# Side-chain replacements in a minibinder against a bacterial DUF4442 domain-containing protein

Target sequence: MKLADLSLASLAGTSRRNTFRDLWDRLHRLPGGKRLFSRIIGIMAPYTATIHAHVEVLERGRAEVTMRDRPGLRNHLSSIHAIALVNLAEIAGNIALSYALPDDARFIVAGLSIEYLKKARGDLRAVCECPVPATSERAEYQIPVSVRDATGAEVARAVLRSLVGPKKQA

Starting minibinder, 86 residues: PDLWAAGFLALFEYLEERENPDADAVLAEFVRRWRADPDGGPNVTIDVDGRRATMTLELELPSTGTVLRVDVDADGDDIEADVREV

Predicted structure:
């Protein structure tokens, strides 16, 4: 009997291929597949799951992630909590980079900056237009993420600083 | 715990590692069964306290007739999944 390890390590860093990209490519075309993919992200990153994010678009150089407003996400002033905005921006940037990486590359997040531009109310959409690393050479990339409300107004703007490099040798 | 998501990930990893030619068909059938009964139906057993849950699915490889068995066992937040031929 085989036991599978369901951690991020099974997809994140030791495979000879970008299995994260392969997972999305096989799943998103199936009816309900985007919803199932988004639930799988929650298994790999349980803290991230607390915002119930939904991955709508994931392609080379772009990700779009939605988050429904709900009482559990709000601060005491009835706006969406600043930390929920950080969570949303981070997932959008990380999955965009994960999808874009060459097969032999991995990354870690070295920093995140965020500006809060408008009170965040209602359903939100994070949009990441991600640089696409051509190689696994060590480099830092700045990954911009725009968080927008239902009117299209930008409520927050984030930049992830991500260190890309070659996967660990097995 | 999300038994379907855990089961899918385990099945995907199993099929990917083996470059199984039926992978698309098997994964599509898994998703079809999930959509037909997302709360689990007869494939899911939950204990009286709602703490432990198990899921078992059997999926046939179209090209060979081989049956894969997917077992998922959750105990609170601890999830284990296994895929094997039967």
């Amino acid at each position: 009997m085989k036991l599978a390890d369901l951690s991020l390590a099974s997809l994140a860093g030791t495979s000879r291929r970008n299995t994260f990209r392969d997972l999305w490519d096989r799943l998103h075309r199936l009816p309900g597949g985007k919803r199932l993919f988004s639930r799988i992200i929650g298994i790999m990153a349980p803290y991230t799951a607390t915002i119930h994010a939904h991955v709508e678009v994931l392609e080379r150089g772009r990700a779009e992630v939605t988050m429904r407003d709900r009482p559990g996400l709000r601060n005491h002033l009835s706006s969406i909590h600043a930390i929920a905005l950080v969570n949303l921006a981070e997932i959008a940037g990380n999955i965009a980079l994960s999808y874009a990486l060459p097969d032999d590359a991995r990354f870690i997040v070295a920093g995140l900056s965020i500006e809060y531009l408008k009170k965040a109310r209602g359903d939100l959409r994070a949009v990441c237009e991600c640089p696409v690393p051509a190689t696994s050479e060590r480099a830092e990339y700045q990954i911009p993420v725009s968080v927008r409300d239902a009117t299209g107004a930008e409520v927050a703007r984030a930049v992830l600083r991500s260190l890309v490099g070659p996967k660990k040798q097995a | 715990p999300d038994l379907w998501a855990a089961g899918f990930l385990a099945l995907f990893e199993y099929l990917e590692e083996r470059e199984n030619p039926d992978a698309d068909a098997v994964l599509a059938e898994f998703v079809r069964r999930w959509r037909a009964d997302p709360d689990g139906g007869p494939n899911v057993t939950i204990d009286v306290d709602g703490r432990r849950a198990t899921m078992t699915l059997e999926l046939e490889l179209p090209s060979t007739g081989t049956v894969l068995r997917v077992d998922v066992d959750a105990d609170g937040d601890d999830i284990e999944a296994d895929v094997r031929e039967v």

The site was a largely helical patch of the target, where leucines, Ile40, Ile43 and Met44 formed a hydrophobic surface bordered by Arg17, Asp22, Arg26, Arg35 and Arg39. The starting binder covered it mainly with its first two helices. All structures and binding outcomes here were computed, not measured. Each round tested a replacement in the best design so far, called the parent.

## 1. Leucine 27 to glutamine

Leu27, in the binder's second helix, only grazed target Arg26 and Leu30. The replacement was predicted to decrease affinity greatly and was discarded. The variant could not be placed reliably on the target. With so little direct contact at stake, the leucine may have mattered more for holding the binder's helices together.

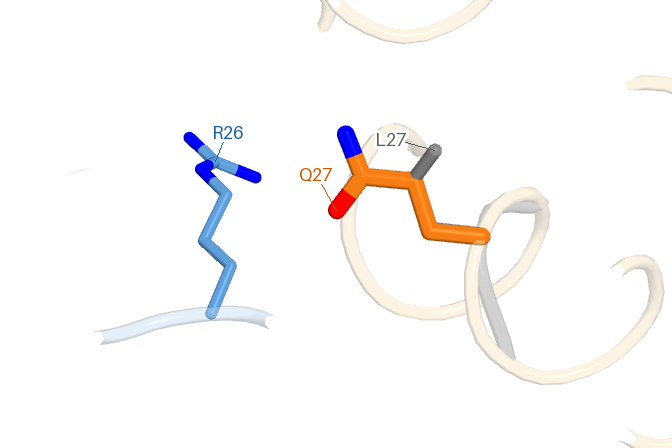
Leucine 27 to glutamine near target Arg26, with the variant overlaid on the parent's pose (in all close-ups, old side chain gray, new one orange, target residues blue). Dashes in these pictures mark polar contacts in a single prediction; a bond that most other predictions lack is treated as absent in the text.

## 2. Glutamate 16 to glutamine

Glu16, in the binder's first helix, formed salt bridges with target Arg17 and Arg26 but lay near the like-charged Asp22. The models indicated a probable improvement, and the variant became the parent. Gln16 rested against Asp22 and hydrogen-bonded to it. Exchanging repulsion for a hydrogen bond apparently outweighed the lost salt bridges.

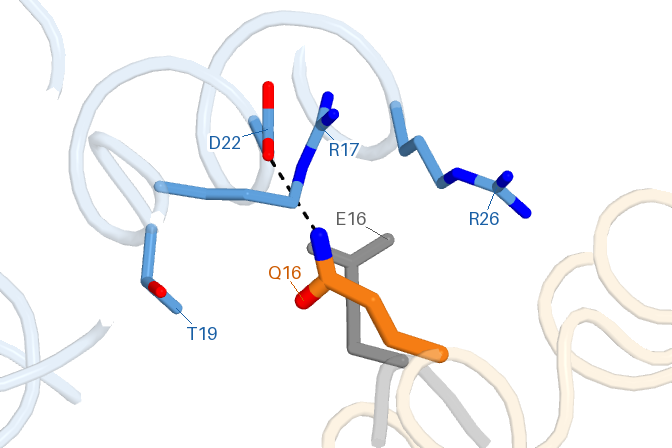
Glutamate 16 to glutamine, with target Arg17, Thr19, Asp22 and Arg26.

## 3. Aspartate 82 to glutamate

Asp82, in the binder's fourth strand, had no persistent contact with the target. The variant was expected to keep about the parent's affinity and was not adopted. Glu82 made no lasting contact either, consistent with a conservative change outside the interface.

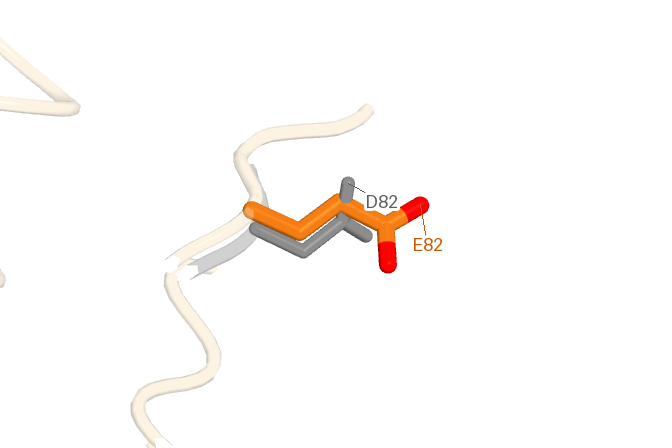
Aspartate 82 to glutamate, with no target residue near enough to draw.

## 4. Valine 44 to alanine

Val44, in a binder loop, made no regular contact with the target. The change increased predicted affinity, and Ala44 was carried forward alongside Gln16. The alanine did not engage the target either, so the contacts left this gain unexplained.

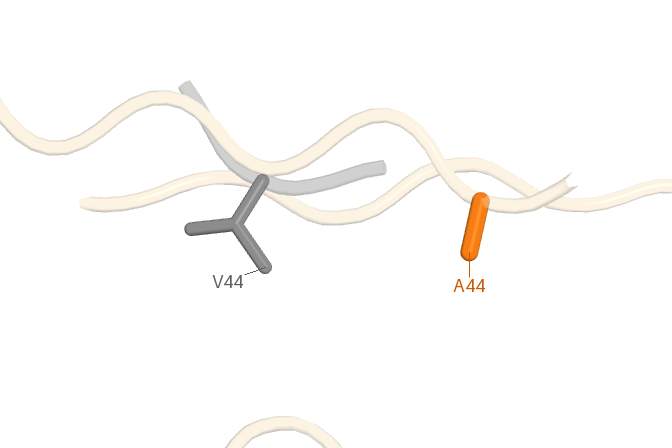
Valine 44 to alanine, with the old binder overlaid on the new pose and no target residue close enough to show.

## 5. Glutamate 13 to leucine

Glu13, in the binder's first helix, brushed target Met1 and Leu6. The computed result was a probable improvement, and Leu13 joined the parent. It lay against Met1, a nonpolar neighbour likely to suit leucine better than a carboxylate. Target Thr19 also gained contact with binder Phe12 and a hydrogen bond from binder Gln16, while binder Ile79 lost its packing against target Leu3.

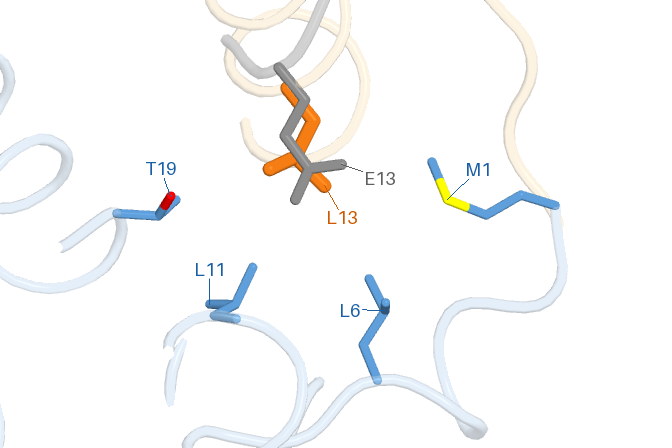
Glutamate 13 to leucine, with target Met1, Leu6, Leu11 and Thr19.

## 6. Phenylalanine 12 to valine

Phe12, in the binder's first helix, lay across target Thr19, Asp22, Leu23 and Arg26. The variant was predicted to lose much affinity and was set aside. Val12 reached only Leu23. Binder Leu27 gained contact with target Arg26, but binder Trp34 lost target Arg39. Valine was probably too short to cover the ring's footprint.

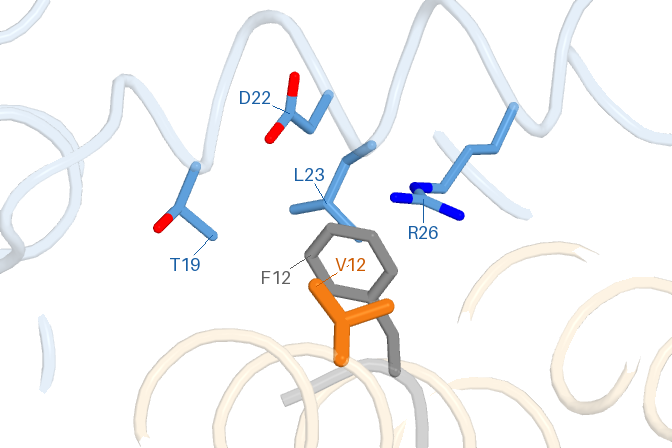
Phenylalanine 12 to valine, with target Thr19, Asp22, Leu23 and Arg26.

## 7. Phenylalanine 12 to isoleucine

The same ring, spanning target Thr19, Asp22, Leu23 and Arg26, was next exchanged for isoleucine. Modelled affinity fell sharply, and the parent stood. Ile12 likewise touched only Leu23, and new contacts elsewhere, including binder Leu9 with target Leu3, did not compensate. Hydrophobicity alone seemed insufficient without the ring's reach and flat face.

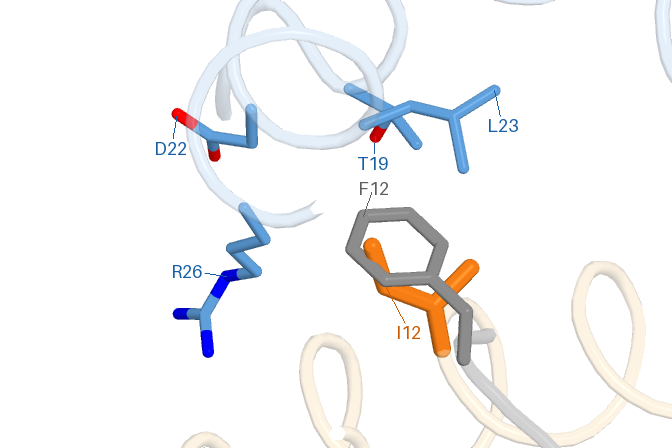
Phenylalanine 12 to isoleucine, with target Thr19, Asp22, Leu23 and Arg26.

## 8. Phenylalanine 12 to tryptophan

Binder Phe12, with those same contacts, was replaced by a larger aromatic residue. The prediction was a severe impairment, and the variant was dropped. Trp12 kept target Thr19, Asp22 and Leu23 and reached Leu11, but lost Arg26, as valine and isoleucine had. The hydrogen bond from binder Gln16 to Thr19 also disappeared. The position appeared to require a particular shape rather than more bulk.

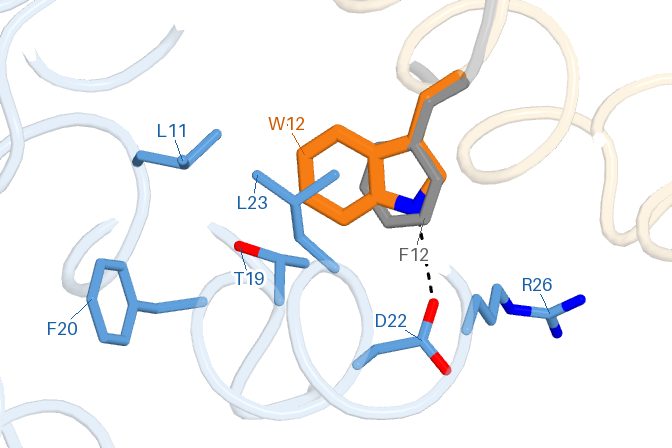
Phenylalanine 12 to tryptophan, with target Leu11, Thr19, Phe20, Asp22, Leu23 and Arg26.

## 9. Valine 31 to tyrosine

Val31, in the binder's second helix, sat against target Leu30. The variant was expected to lose affinity and was not kept. Tyr31 retained Leu30 and hydrogen-bonded to the backbone of target Pro31, as did binder Arg35. However, binder Phe8 lost target Ile40, and binder Trp34 lost target Arg35 and Arg39. The larger ring may have pushed neighbouring side chains off the target.

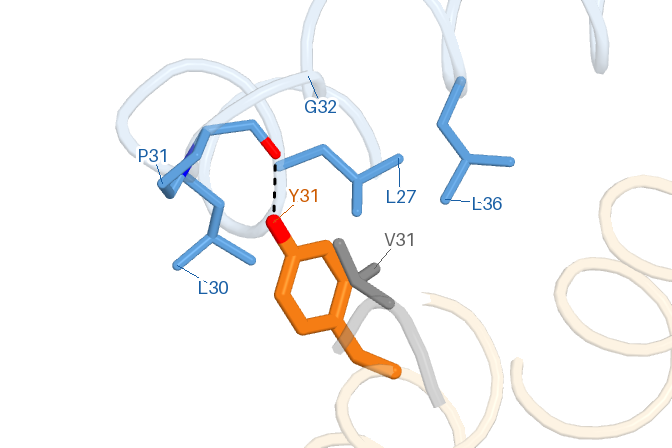
Valine 31 to tyrosine, with target Leu27, Leu30, Pro31, Gly32 and Leu36.

## 10. Glutamate 80 to aspartate

Glu80, in the binder's fourth strand, rested against target Lys2. The change left predicted affinity essentially unaltered, and the parent was retained. Asp80 instead hydrogen-bonded to the backbone of target Met1, apparently an even trade.

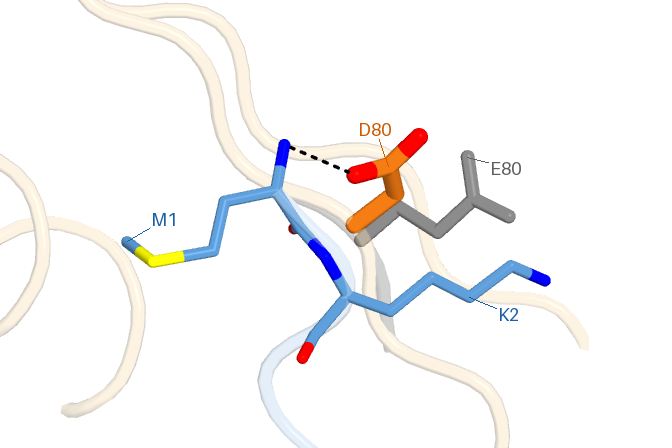
Glutamate 80 to aspartate, with target Met1 and Lys2.

## 11. Alanine 5 to histidine

Ala5, in the binder's first helix, was nestled among target Arg39, Ile40 and Ile43. The models pointed to a major impairment, and the replacement was rejected. His5 reached target Leu36 but lost Ile40. Binder Phe8, Val31 and Trp34 also lost contact with target Leu23, Leu30 and Gly32, respectively. A ring in a space fitted to a methyl group probably disturbed the seating of both helices.

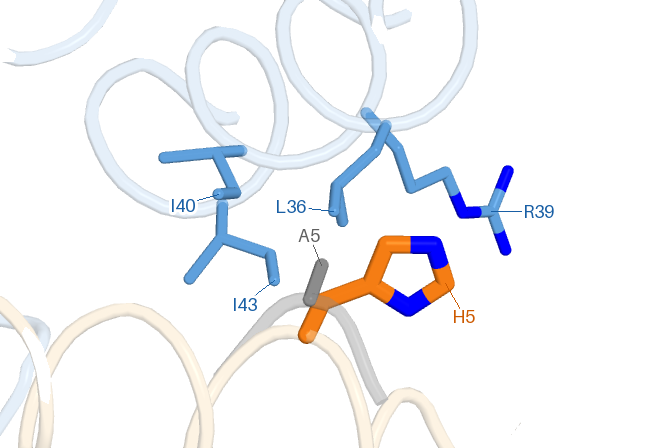
Alanine 5 to histidine, with target Leu36, Arg39, Ile40 and Ile43.

## 12. Phenylalanine 12 to tyrosine

A hydroxyl was added to the binder ring that covered target Thr19, Asp22, Leu23 and Arg26. The variant was predicted to lose affinity, though less than the earlier replacements here, and Phe12 stayed. Tyr12 preserved those contacts and hydrogen-bonded to Asp22 and the Thr19 backbone, while binder Gln16 lost its bond to Thr19. Keeping the footprint plausibly limited the damage, but the new bonds may not have repaid the cost of removing water from the hydroxyl.

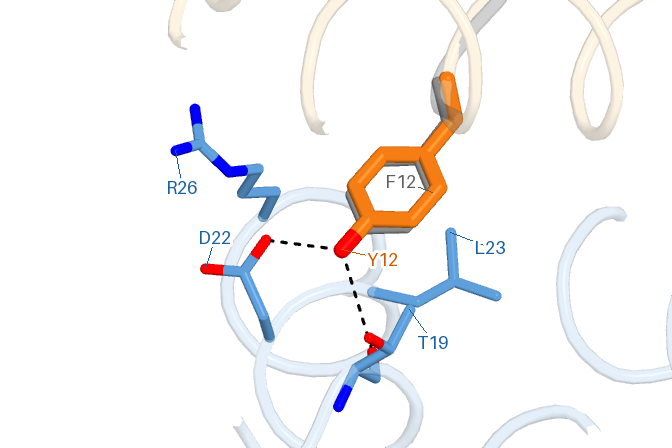
Phenylalanine 12 to tyrosine, with target Thr19, Asp22, Leu23 and Arg26.

## 13. Glutamate 80 to glutamine

Binder Glu80, which lay against target Lys2, was made neutral. Computed affinity stayed about the same, and the parent was unchanged. Gln80 had no sustained target contact. Together with the aspartate result, this suggested that neither the charge nor the Lys2 contact contributed much.

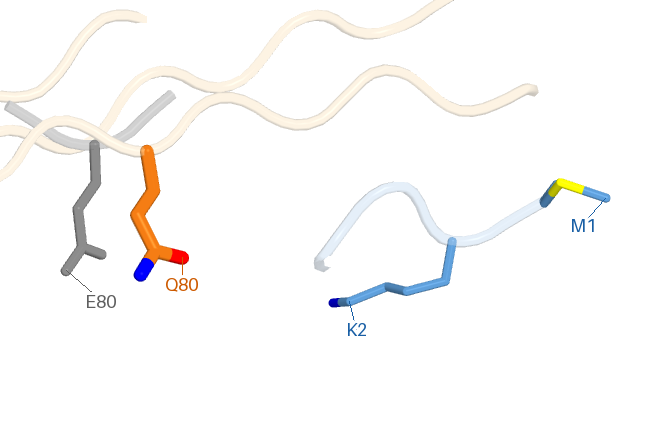
Glutamate 80 to glutamine, with target Met1 and Lys2.

## 14. Alanine 28 to glutamate

Ala28, in the binder's second helix, made only glancing contact with target Leu30. The modelled effect was probably negligible, and the replacement was not taken up. Glu28 leaned on Leu30, but added contact from a charged side chain at this likely peripheral position seemed to count for little.

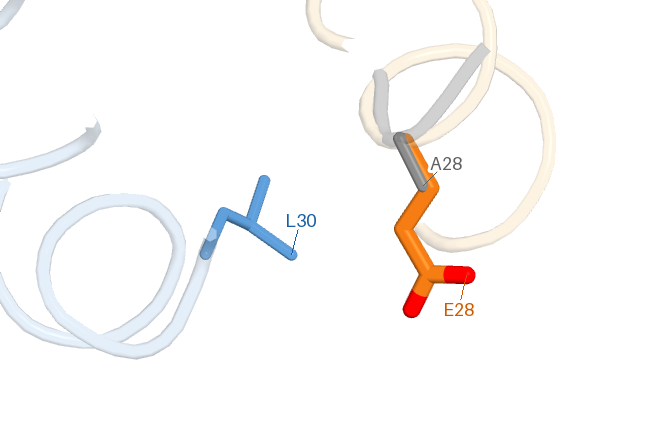
Alanine 28 to glutamate, with target Leu30.

## 15. Tryptophan 34 to tyrosine

Trp34, in the binder's second helix, covered target Gly32, Arg35, Leu36 and Arg39. The variant was expected to lose a great deal of affinity and was discarded. Tyr34 kept Leu36 and Arg39, hydrogen-bonding to the latter, but lost Gly32 and Arg35. Binder Phe12 and Gln16 also parted from target Thr19. The broad indole surface was probably worth more than an added polar bond.

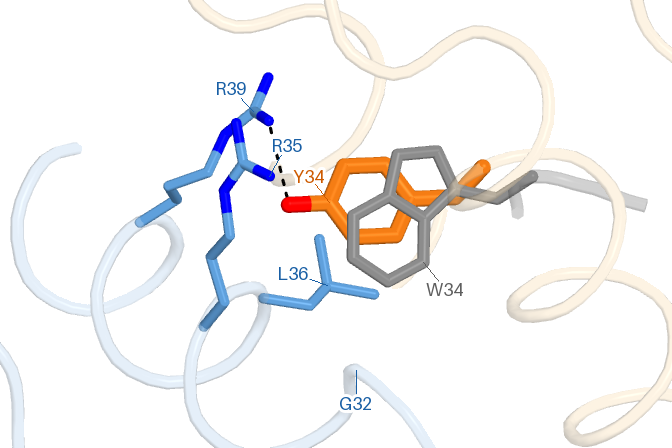
Tryptophan 34 to tyrosine, with target Gly32, Arg35, Leu36 and Arg39.

## 16. Alanine 5 to glutamine

Binder Ala5, enclosed by target Arg39, Ile40 and Ile43, was exchanged for a flexible polar residue. Predicted affinity decreased steeply, and the alanine remained. Gln5 kept those neighbours and added target Leu36, but Arg39 lost its salt bridge with binder Asp2 and its contact with binder Trp34. As with histidine, a larger, polar side chain seemed to crowd a tight, mostly hydrophobic spot.

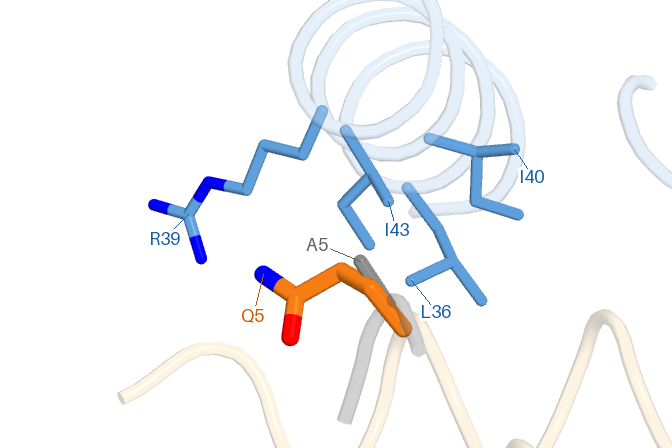
Alanine 5 to glutamine, with target Leu36, Arg39, Ile40 and Ile43.

## The final design

The best design came from round 5 and combined glutamate 16 to glutamine, valine 44 to alanine and glutamate 13 to leucine. It was predicted to bind far better than the starting design, with a confidently modelled interface.

Final sequence: PDLWAAGFLALFLYLQERENPDADAVLAEFVRRWRADPDGGPNATIDVDGRRATMTLELELPSTGTVLRVDVDADGDDIEADVREV

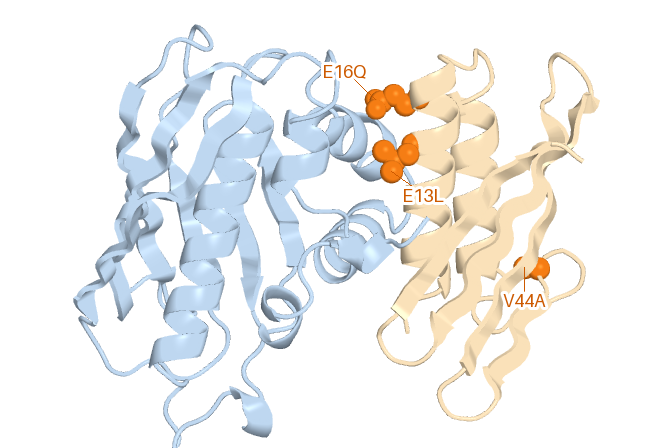
The whole final complex, with the target pale blue, the binder pale orange and the side chains that differ from the start as orange spheres.

## What the target wants from a binder

The predictions favored a close-fitting hydrophobic face on the binder's first two helices. Position 5 called for a small side chain against target Arg39, Ile40 and Ile43. Position 12 did best with phenylalanine, spanning target Thr19, Asp22, Leu23 and Arg26, and position 34 with tryptophan, over target Gly32, Arg35, Leu36 and Arg39. Leucine was preferred at binder position 27, and compact valine at 31, beside target Leu30. At the edge, the models favored binder Leu13 against target Met1 and neutral Gln16 beside target Thr19 and Asp22. Binder Ala44 helped for reasons that remained unclear.

Other parts of the modelled interface were never varied. Binder Phe8 and Leu9 covered the target's hydrophobic surface, and binder Asp2 and Asp24 formed salt bridges with target Arg39 and Arg26, respectively. Binder Ile79 and Ala81 paired backbone to backbone with target Leu3 and Met1. Binder positions 28, 80 and 82 tolerated the replacements tried.

The predictions argued against an acidic residue at binder position 16, a polar one at 27, extra bulk at 5 or 31, and reshaping the rings at 12 or 34. New hydrogen bonds did not make up for disturbed packing.